# Nanobody replacements against the Nocardioides ATP synthase epsilon chain

The target was the ATP synthase epsilon chain from Nocardioides.

Target sequence: MANTMRVALVAADREVWSGEATVVNARTLAGEIGIMANHTPIMSVLAEGQVDVRTVDDGHWVAAIDGGFISVAHNEVSLLCEHAEISHESNYDEAKRLLEEAKARSEAAS

Starting nanobody, numbered sequentially along the chain: QVQLVESGGGMVQPGGSLRLSCAASGFTRRSSITSWVRRAPGKGPEWVSVINSAGNQISYADSVEGRFTISRDNAKNTLYLQMNSLKPEDTALYYCARIDTDRDGVTVYWGQGTQVTVSS

Modelled complex:
């Protein structure tokens, strides 16, 4: 792998993760998208679903998001979501459960 | 009945400035991702800028970066686009968009648009 890119996953209440990565996979409303370092600029709306990130040092995490926006430029990837949760065990079912809990708390709060 | 209403468009000479506003009403959710999108004559939509609910994560299309500034005032439920160094290529109908989630998935709400015309 020649290069890495800077990735930020941001929820409405906090920055969920930021760091260096080699691959980001996500779903847009227009279909699945895979981003690697030096990708051409793109801006698109994210569908609800899974985000997969391959980090430096052969790491990997998955997140569940409720939709949002992806912006790619200048070797940086921003995933802006209202709600996003990462599984500490890289397990989408866990991430999805955490996401639904976060959405429930948000609906209860004014 | 949710509503997004843009204002601030008009005619301007190249190199000029305009400030667009988008007032949101009727939305019960406090946090949202909001964006400016433009549609030039005979072209499809182009995402111009996006800002998260807190206002601390912002992105721009390459064609406008350095010239346009997105901001939001959450107390007034208003989105802004400051447009400087305008070029004829910026001529378009400018829409604000709100990206919400709900039980039915992701929904994008649109305003009616405000016309910006940059004429030499």
């Amino acid at each position: 792998m020649a290069n890495t890119m800077r990735v930020a996953l941001v929820a409405a209440d906090r920055e969920v993760w930021s760091g260096e990565a080699t691959v980001v996979n996500a779903r847009t409303l227009a279909g699945e998208i895979g981003i690697m370092a030096n990708h051409t600029p793109i801006m698109s709306v994210l569908a609800e679903g899974q985000v997969d990130v391959r980090t430096v040092d052969d790491g990997h995490w998955v997140a569940a998001i409720d939709g949002g926006f992806i912006s790619v430029a200048h070797n940086e990837v921003s995933l802006l979501c209202e709600h996003a949760e990462i599984s500490h065990e890289s397990n989408y079912d866990e991430a999805k459960r955490l996401l639904e809990e976060a959405k429930a708390r948000s609906e209860a709060a004014s | 009945q949710v509503q997004l209403v843009e204002s601030g468009g008009g005619m301007v000479q190249p190199g000029g400035s305009l400030r667009l506003s988008c007032a949101a009403s009727g939305f019960t959710r406090r946090s949202s991702i909001t964006s400016w999108v433009r549609r030039a004559p005979g072209k499809g939509p182009e995402w111009v800028s996006v800002i998260n609910s807190a206002g601390n994560q912002i992105s721009y299309a390459d064609s406008v970066e350095g010239r346009f500034t997105i901001s939001r005032d959450n107390a007034k439920n208003t989105l802004y686009l400051q447009m400087n160094s305008l070029k004829p290529e910026d001529t378009a109908l400018y829409y604000c968009a709100r990206i919400d989630t709900d039980r039915d998935g992701v929904t994008v709400y649109w305003g009616q648009g405000t016309q910006v015309t940059v004429s030499s």

All structures and outcomes described here were computed predictions, and none was tested by experiment.

## The three CDR loops

Trial 1 made the replacements R29S, I51F and G105N in the binder. This variant was predicted to be a far weaker binder than the starting design, which remained the current lead. Before the change, R29 and I51 had no stable contact with the target, and G105 only grazed target E48. The variant could not be placed reliably on the target, and these sparse contacts did not explain the loss.

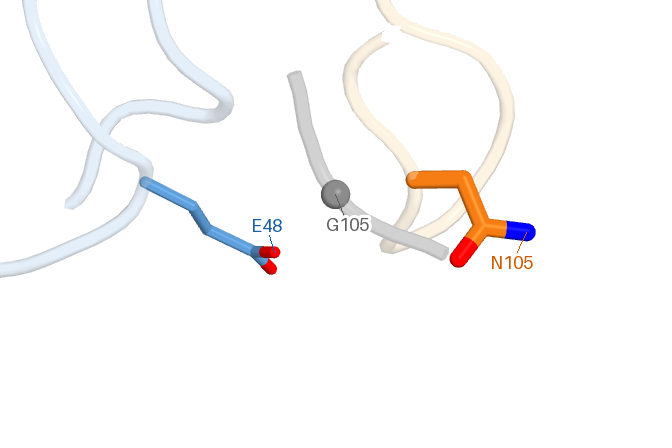
G105N near target E48, overlaid on the earlier pose, with the old side chain in gray, the new one in orange and target residues in blue. These views use one predicted model apiece and draw its polar contacts as dashes; a bond that most other predictions lack is treated as absent in the text.

Trial 2 combined S53M, I99L and T101R. The change badly hurt predicted binding. In the current lead, I99 rested on target V45 and F69, while T101 hydrogen-bonded to target D66 and lay against D66 and G67. S53 only brushed target A12. No dependable binding geometry emerged. Disturbing the two CDR3 contact residues was a plausible cause, though the three replacements could not be separated.

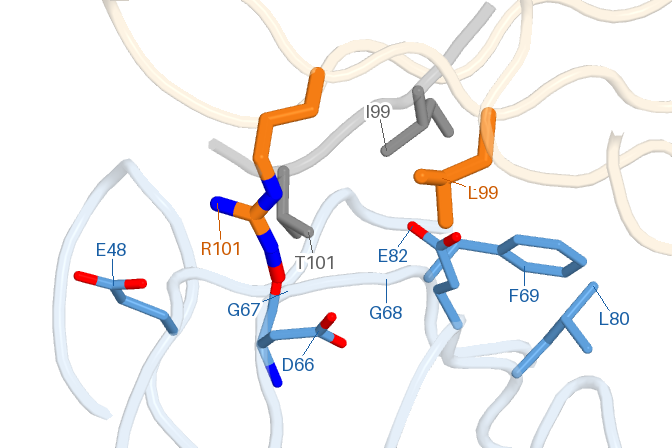
T101R and I99L, with target residues including D66, G67 and F69.

Trial 3 introduced R30Y, V50A and S59G, which left the binder's modelled hold far looser. R30 had touched target S110, V50 had covered target M43 and F69, and S59 had hydrogen-bonded to target S71. The variant's position was uncertain, but shortening both CDR2 side chains probably cost hydrophobic packing as well as the hydrogen bond.

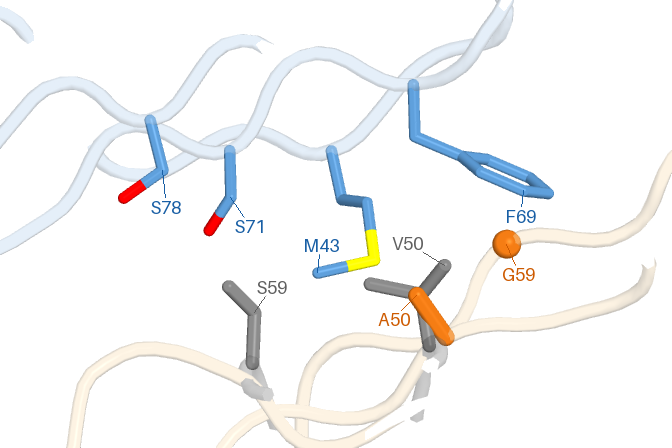
V50A and S59G beside target M43, F69, S71 and S78.

Trial 4 tested R29G, S53W and V106E. The variant was computed to bind much more weakly than the current lead, and no trustworthy complex was obtained. Of the three original residues, only V106 had packed against the target, at A47. A carboxylate may have been a poor partner for that alanine's methyl group, although the other replacements could also have contributed.

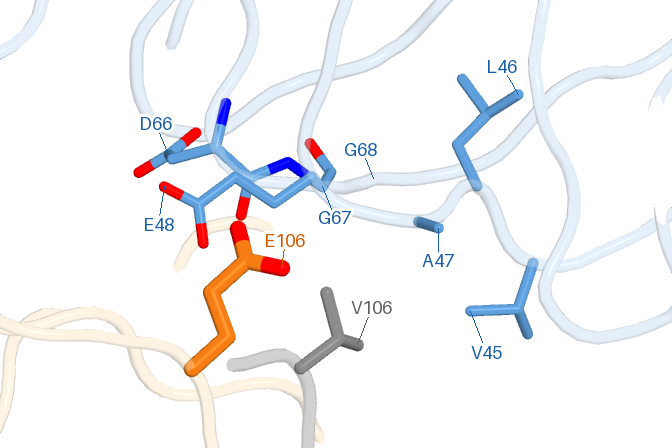
V106E overlaid on the earlier pose, near target A47, E48 and D66.

Trial 5 paired S53L with T101R. This change also hurt predicted binding severely and left the binding geometry unresolved. As in trial 2, it enlarged the serine near target A12 and removed the threonine that bonded to target D66. Arginine might seem a natural partner for aspartate, but its length may not have suited the close approach to D66 and G67. Crowding at binder position 53 was another possibility.

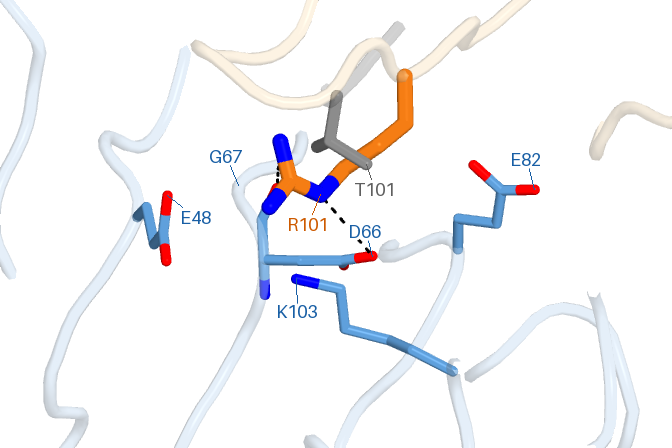
T101R among target E48, D66, G67, E82 and K103.

## The strand surface around target M43, V45 and F69

Trial 6 made S59I and V108I, which left the predicted hold far tighter than the starting design's. Binder position 59 exchanged a hydrogen bond to target S71 for packing against target M43, F69, S71 and L80. I108 kept the contact with target V45 and also reached target L29. Elsewhere, binder R29 gained a salt bridge to target E107, binder I33 and S53 engaged target E82, and I99 lost target F69. Fuller coverage of the hydrophobic strand surface was the likely benefit. The variant became the current lead.

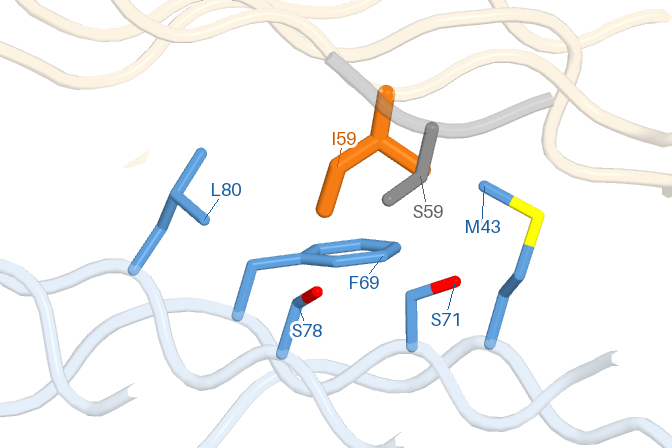
S59I with target M43, F69, S71 and L80.

Trial 7 combined S32P with the reversal I59S. This variant was a weaker predicted binder than the current lead and was set aside. S59 recovered its hydrogen bond to target S71 but gave up the isoleucine's broad packing. P32 lay against target E82, while binder S31, I33 and S53 lost interactions with that glutamate. The result fitted a preference for a nonpolar side chain at 59, although the proline may have carried its own cost.

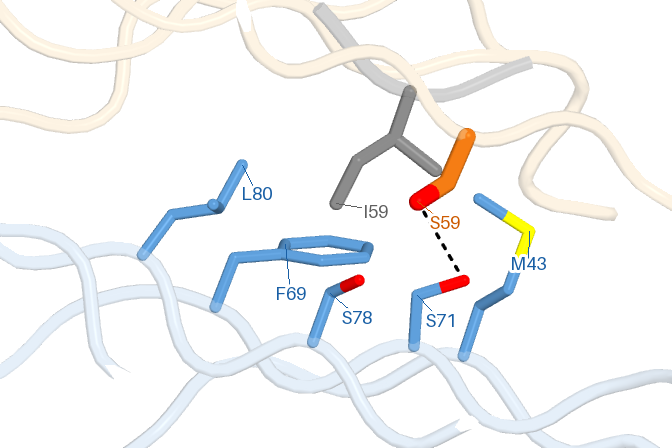
I59S with target M43, F69, S71 and L80.

## CDR2 and the target segments V10–R14 and L80–E82

Trial 8 introduced N52L and D104N, and the change helped modelled binding. N52 had only skimmed target A12 and E82, whereas L52 settled against target L80 and C81, a nonpolar surface suited to leucine. Binder position 104 made no lasting contact in either form. Nearby, T101 moved its hydrogen bond to the backbone of target D66 and lost target G67. Leucine packing was the more direct explanation, but removing a negative charge from CDR3 might also have mattered. Both replacements were carried forward.

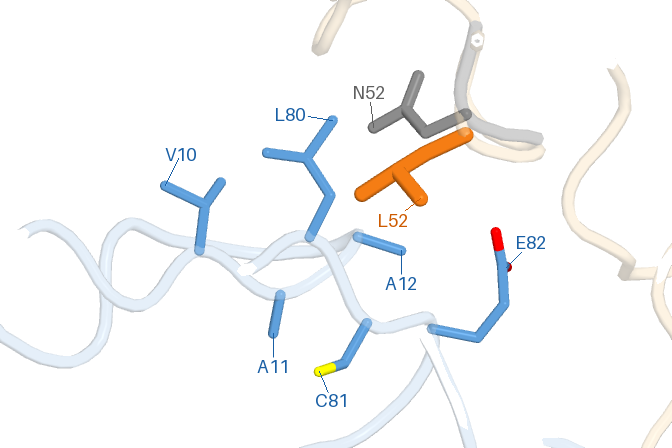
N52L near target A12, L80, C81 and E82.

Trial 9 tested S53W and G105P, which left the computed hold looser than the current lead's. S53 had hydrogen-bonded to target E82, including through a backbone interaction, while W53 found no consistent partner. P105 barely reached target E48, like the glycine before it. Binder L52 also lost target C81, and T101 shifted its hydrogen bond from target D66 to E82. The tryptophan seemed to sacrifice useful polar contacts without adding packing. Neither replacement was kept.

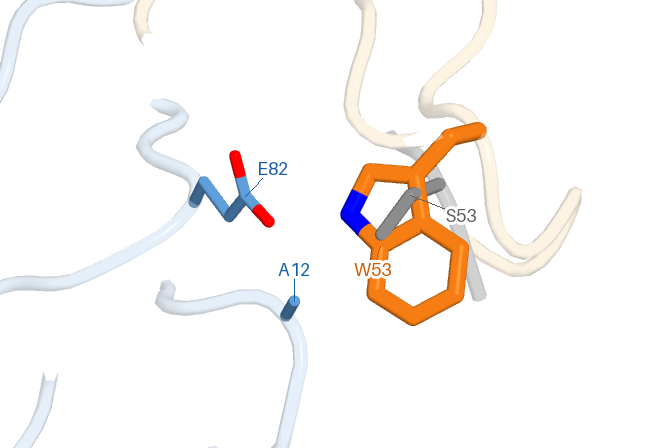
S53W beside target A12 and E82.

Trial 10 made R29Q and L52D. The variant was predicted to be a far weaker binder and was dropped. R29 had been in only marginal contact with target E107, but L52 had covered target L80 and C81. No reliable pose was found. The cost of stripping water from an aspartate on this nonpolar patch, close to acidic target E82, was a likely cause.

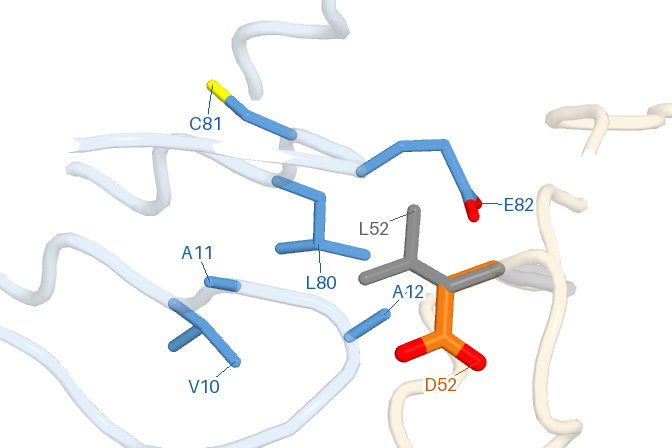
L52D overlaid on the earlier pose, with target V10, L80, C81 and E82.

Trial 11 combined A54P, G55R and Q57F. The change helped predicted binding, and all three replacements entered the current lead. P54 sat against target A12, which alanine had hardly reached. R55 extended to target D13 and R14, where glycine had made no steady contact; this was packing, with no salt bridge seen. F57 met target V10 and L80 as glutamine had, but with an aromatic ring that probably suited them better. Binder L52 shifted from target C81 toward V10. The benefit could not be assigned to any single replacement.

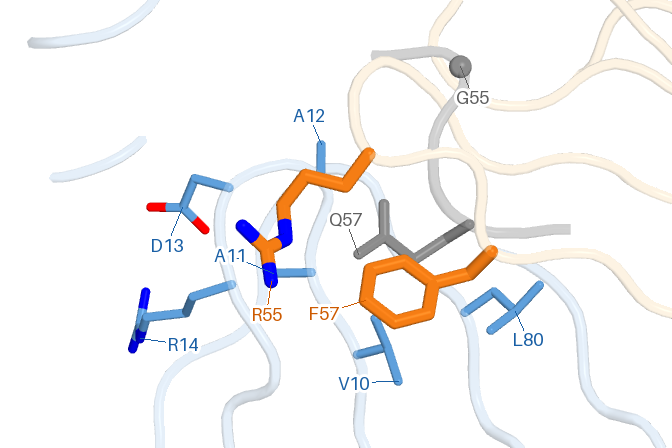
Q57F and G55R with target V10, D13, R14 and L80.

Trial 12 introduced V50L, L52W and F57L, leaving the modelled hold looser. L50 touched target F69 just as valine had. W52 kept the leucine's contacts with target V10, A11, A12 and L80 and added C81. However, L57 lost target V10 and scarcely reached L80, and binder I33 lost target G68 and C81. Extra bulk at 52 apparently did not make up for the packing lost around it. The current lead was retained.

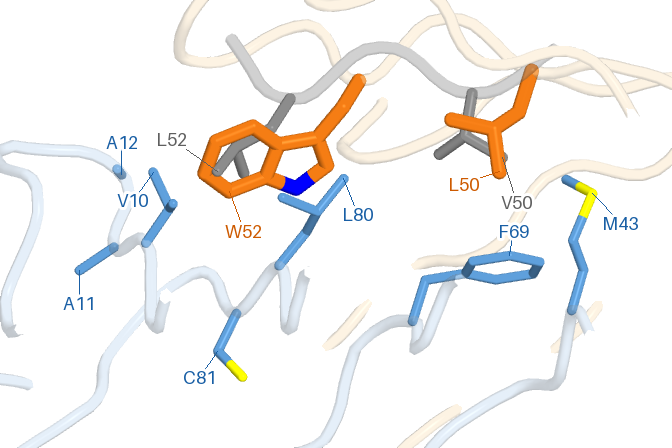
L52W and V50L with target V10, A12, F69, L80 and C81.

## Target F69, L80 and the surrounding loops

Trial 13 paired V50F with T101E. This variant was computed to be a much weaker binder than the current lead and was discarded. F50 kept target F69 and added M43 and L80. E101 formed a salt bridge with target K103, but it lost the threonine's hydrogen bond to target D66 and brought a negative charge close to target E48 and D66. That repulsion probably outweighed the new contacts, although strain from the larger ring at 50 could not be excluded.

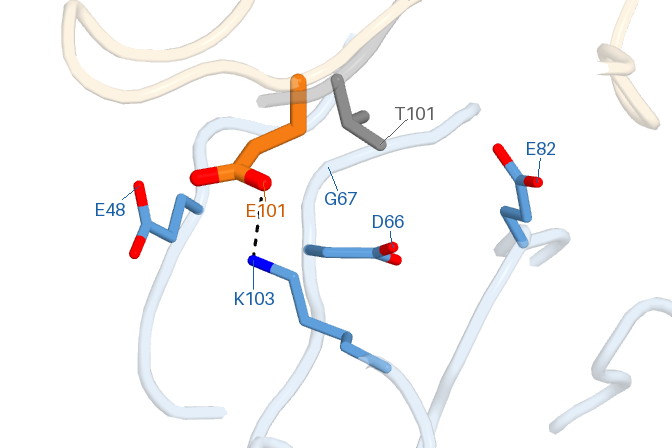
T101E among target E48, D66, G67 and K103.

Trial 14 tested L52V and R55E. The change hurt predicted binding and was not kept. The shorter V52 held on to target A12 and L80 but no longer reached V10 or A11. E55 lay against target A12 and D13 and made a main-chain hydrogen bond with A12, while the contact with target R14 passed to binder F57. Reduced nonpolar coverage, an acidic side chain beside target D13, or both could have accounted for the decline.

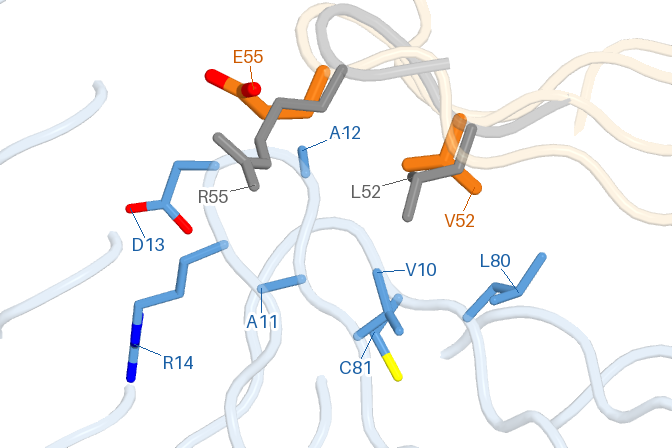
L52V and R55E with target V10, A11, A12, D13, R14 and L80.

Trial 15 made S32F and L52F, which left the expected hold looser, so the current lead stood. F32 kept target E82 and added A12, and F52 retained all of the leucine's partners and added target C81. Meanwhile, binder I33 lost target C81 and binder F57 lost target V10. As in trial 12, an aromatic residue at 52 may have gained contact at its neighbors' expense.

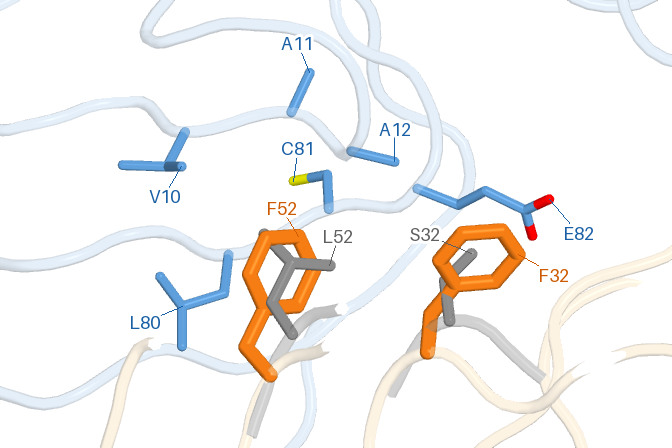
L52F and S32F with target V10, A12, C81 and E82.

Trial 16 combined P54F and I99H. The variant was predicted to bind far more weakly than the current lead and was rejected. F54 only grazed target A12, where proline had packed, and H99 touched target F69 instead of V45. Binder L52 also lost target A11, and binder V106 lost target A47. A more polar ring on the hydrophobic strands and the loss of proline's constraint on CDR2 were both plausible causes.

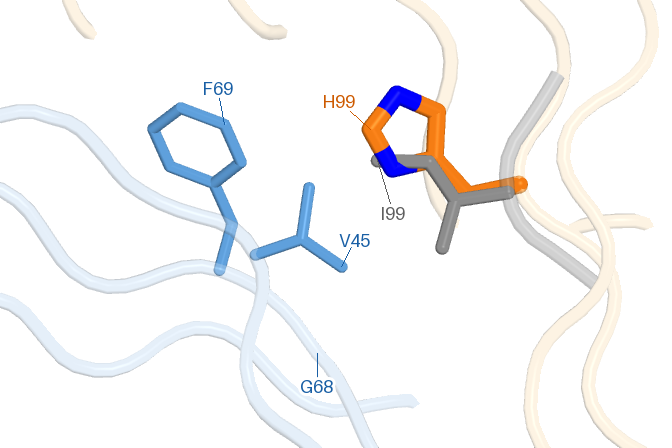
I99H beside target V45, G68 and F69.

## The whole interface

The best design overall was the one from trial 11, carrying N52L, A54P, G55R, Q57F, S59I, D104N and V108I. It was predicted to bind far better than the starting nanobody, and its interface was modelled with confidence.

Final sequence: QVQLVESGGGMVQPGGSLRLSCAASGFTRRSSITSWVRRAPGKGPEWVSVILSPRNFIIYADSVEGRFTISRDNAKNTLYLQMNSLKPEDTALYYCARIDTDRNGVTIYWGQGTQVTVSS

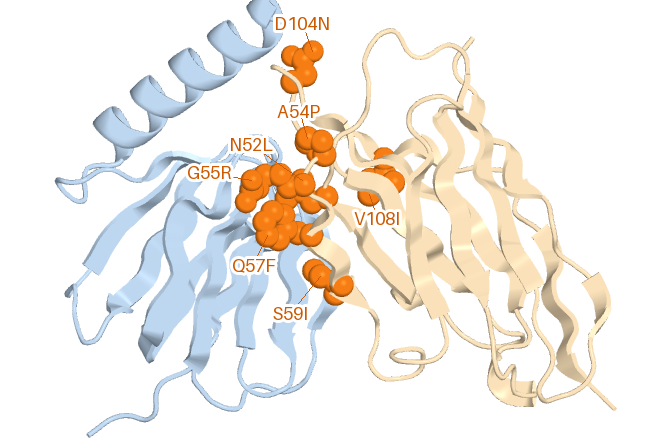
The final complex, with the target in pale blue, the binder in pale orange and side chains that differ from the start as orange spheres.

The predictions favored a binder that covered the target's strands with well-fitted hydrophobic side chains. Binder L52 and F57 shared target V10 and L80, and I59 spanned target M43, S71 and L80. Framework W47 covered target M43, V45 and F69, supported by binder V50 on F69 and by I99 and I108 on V45. Binder I33 lay against target G68 and C81. Around this core, the favored design placed P54 on target A12, R55 along target D13 and R14, and V106 on target A47. It also kept a salt bridge from R29 to target E82, a small serine at 53, and a small, neutral hydrogen-bonding T101 at target D66.

Because replacements were always made in groups, the preferences at single positions remained inferences. The predictions disfavored variants with acidic residues at binder positions 52, 55, 101 or 106, arginine at 101, bulky residues at 53 or 54, or any of the tested departures from V50 and I99. At position 52, they favored leucine over both smaller and aromatic alternatives, suggesting that this target rewarded side chains large enough to cover its nonpolar surface without displacing their neighbors.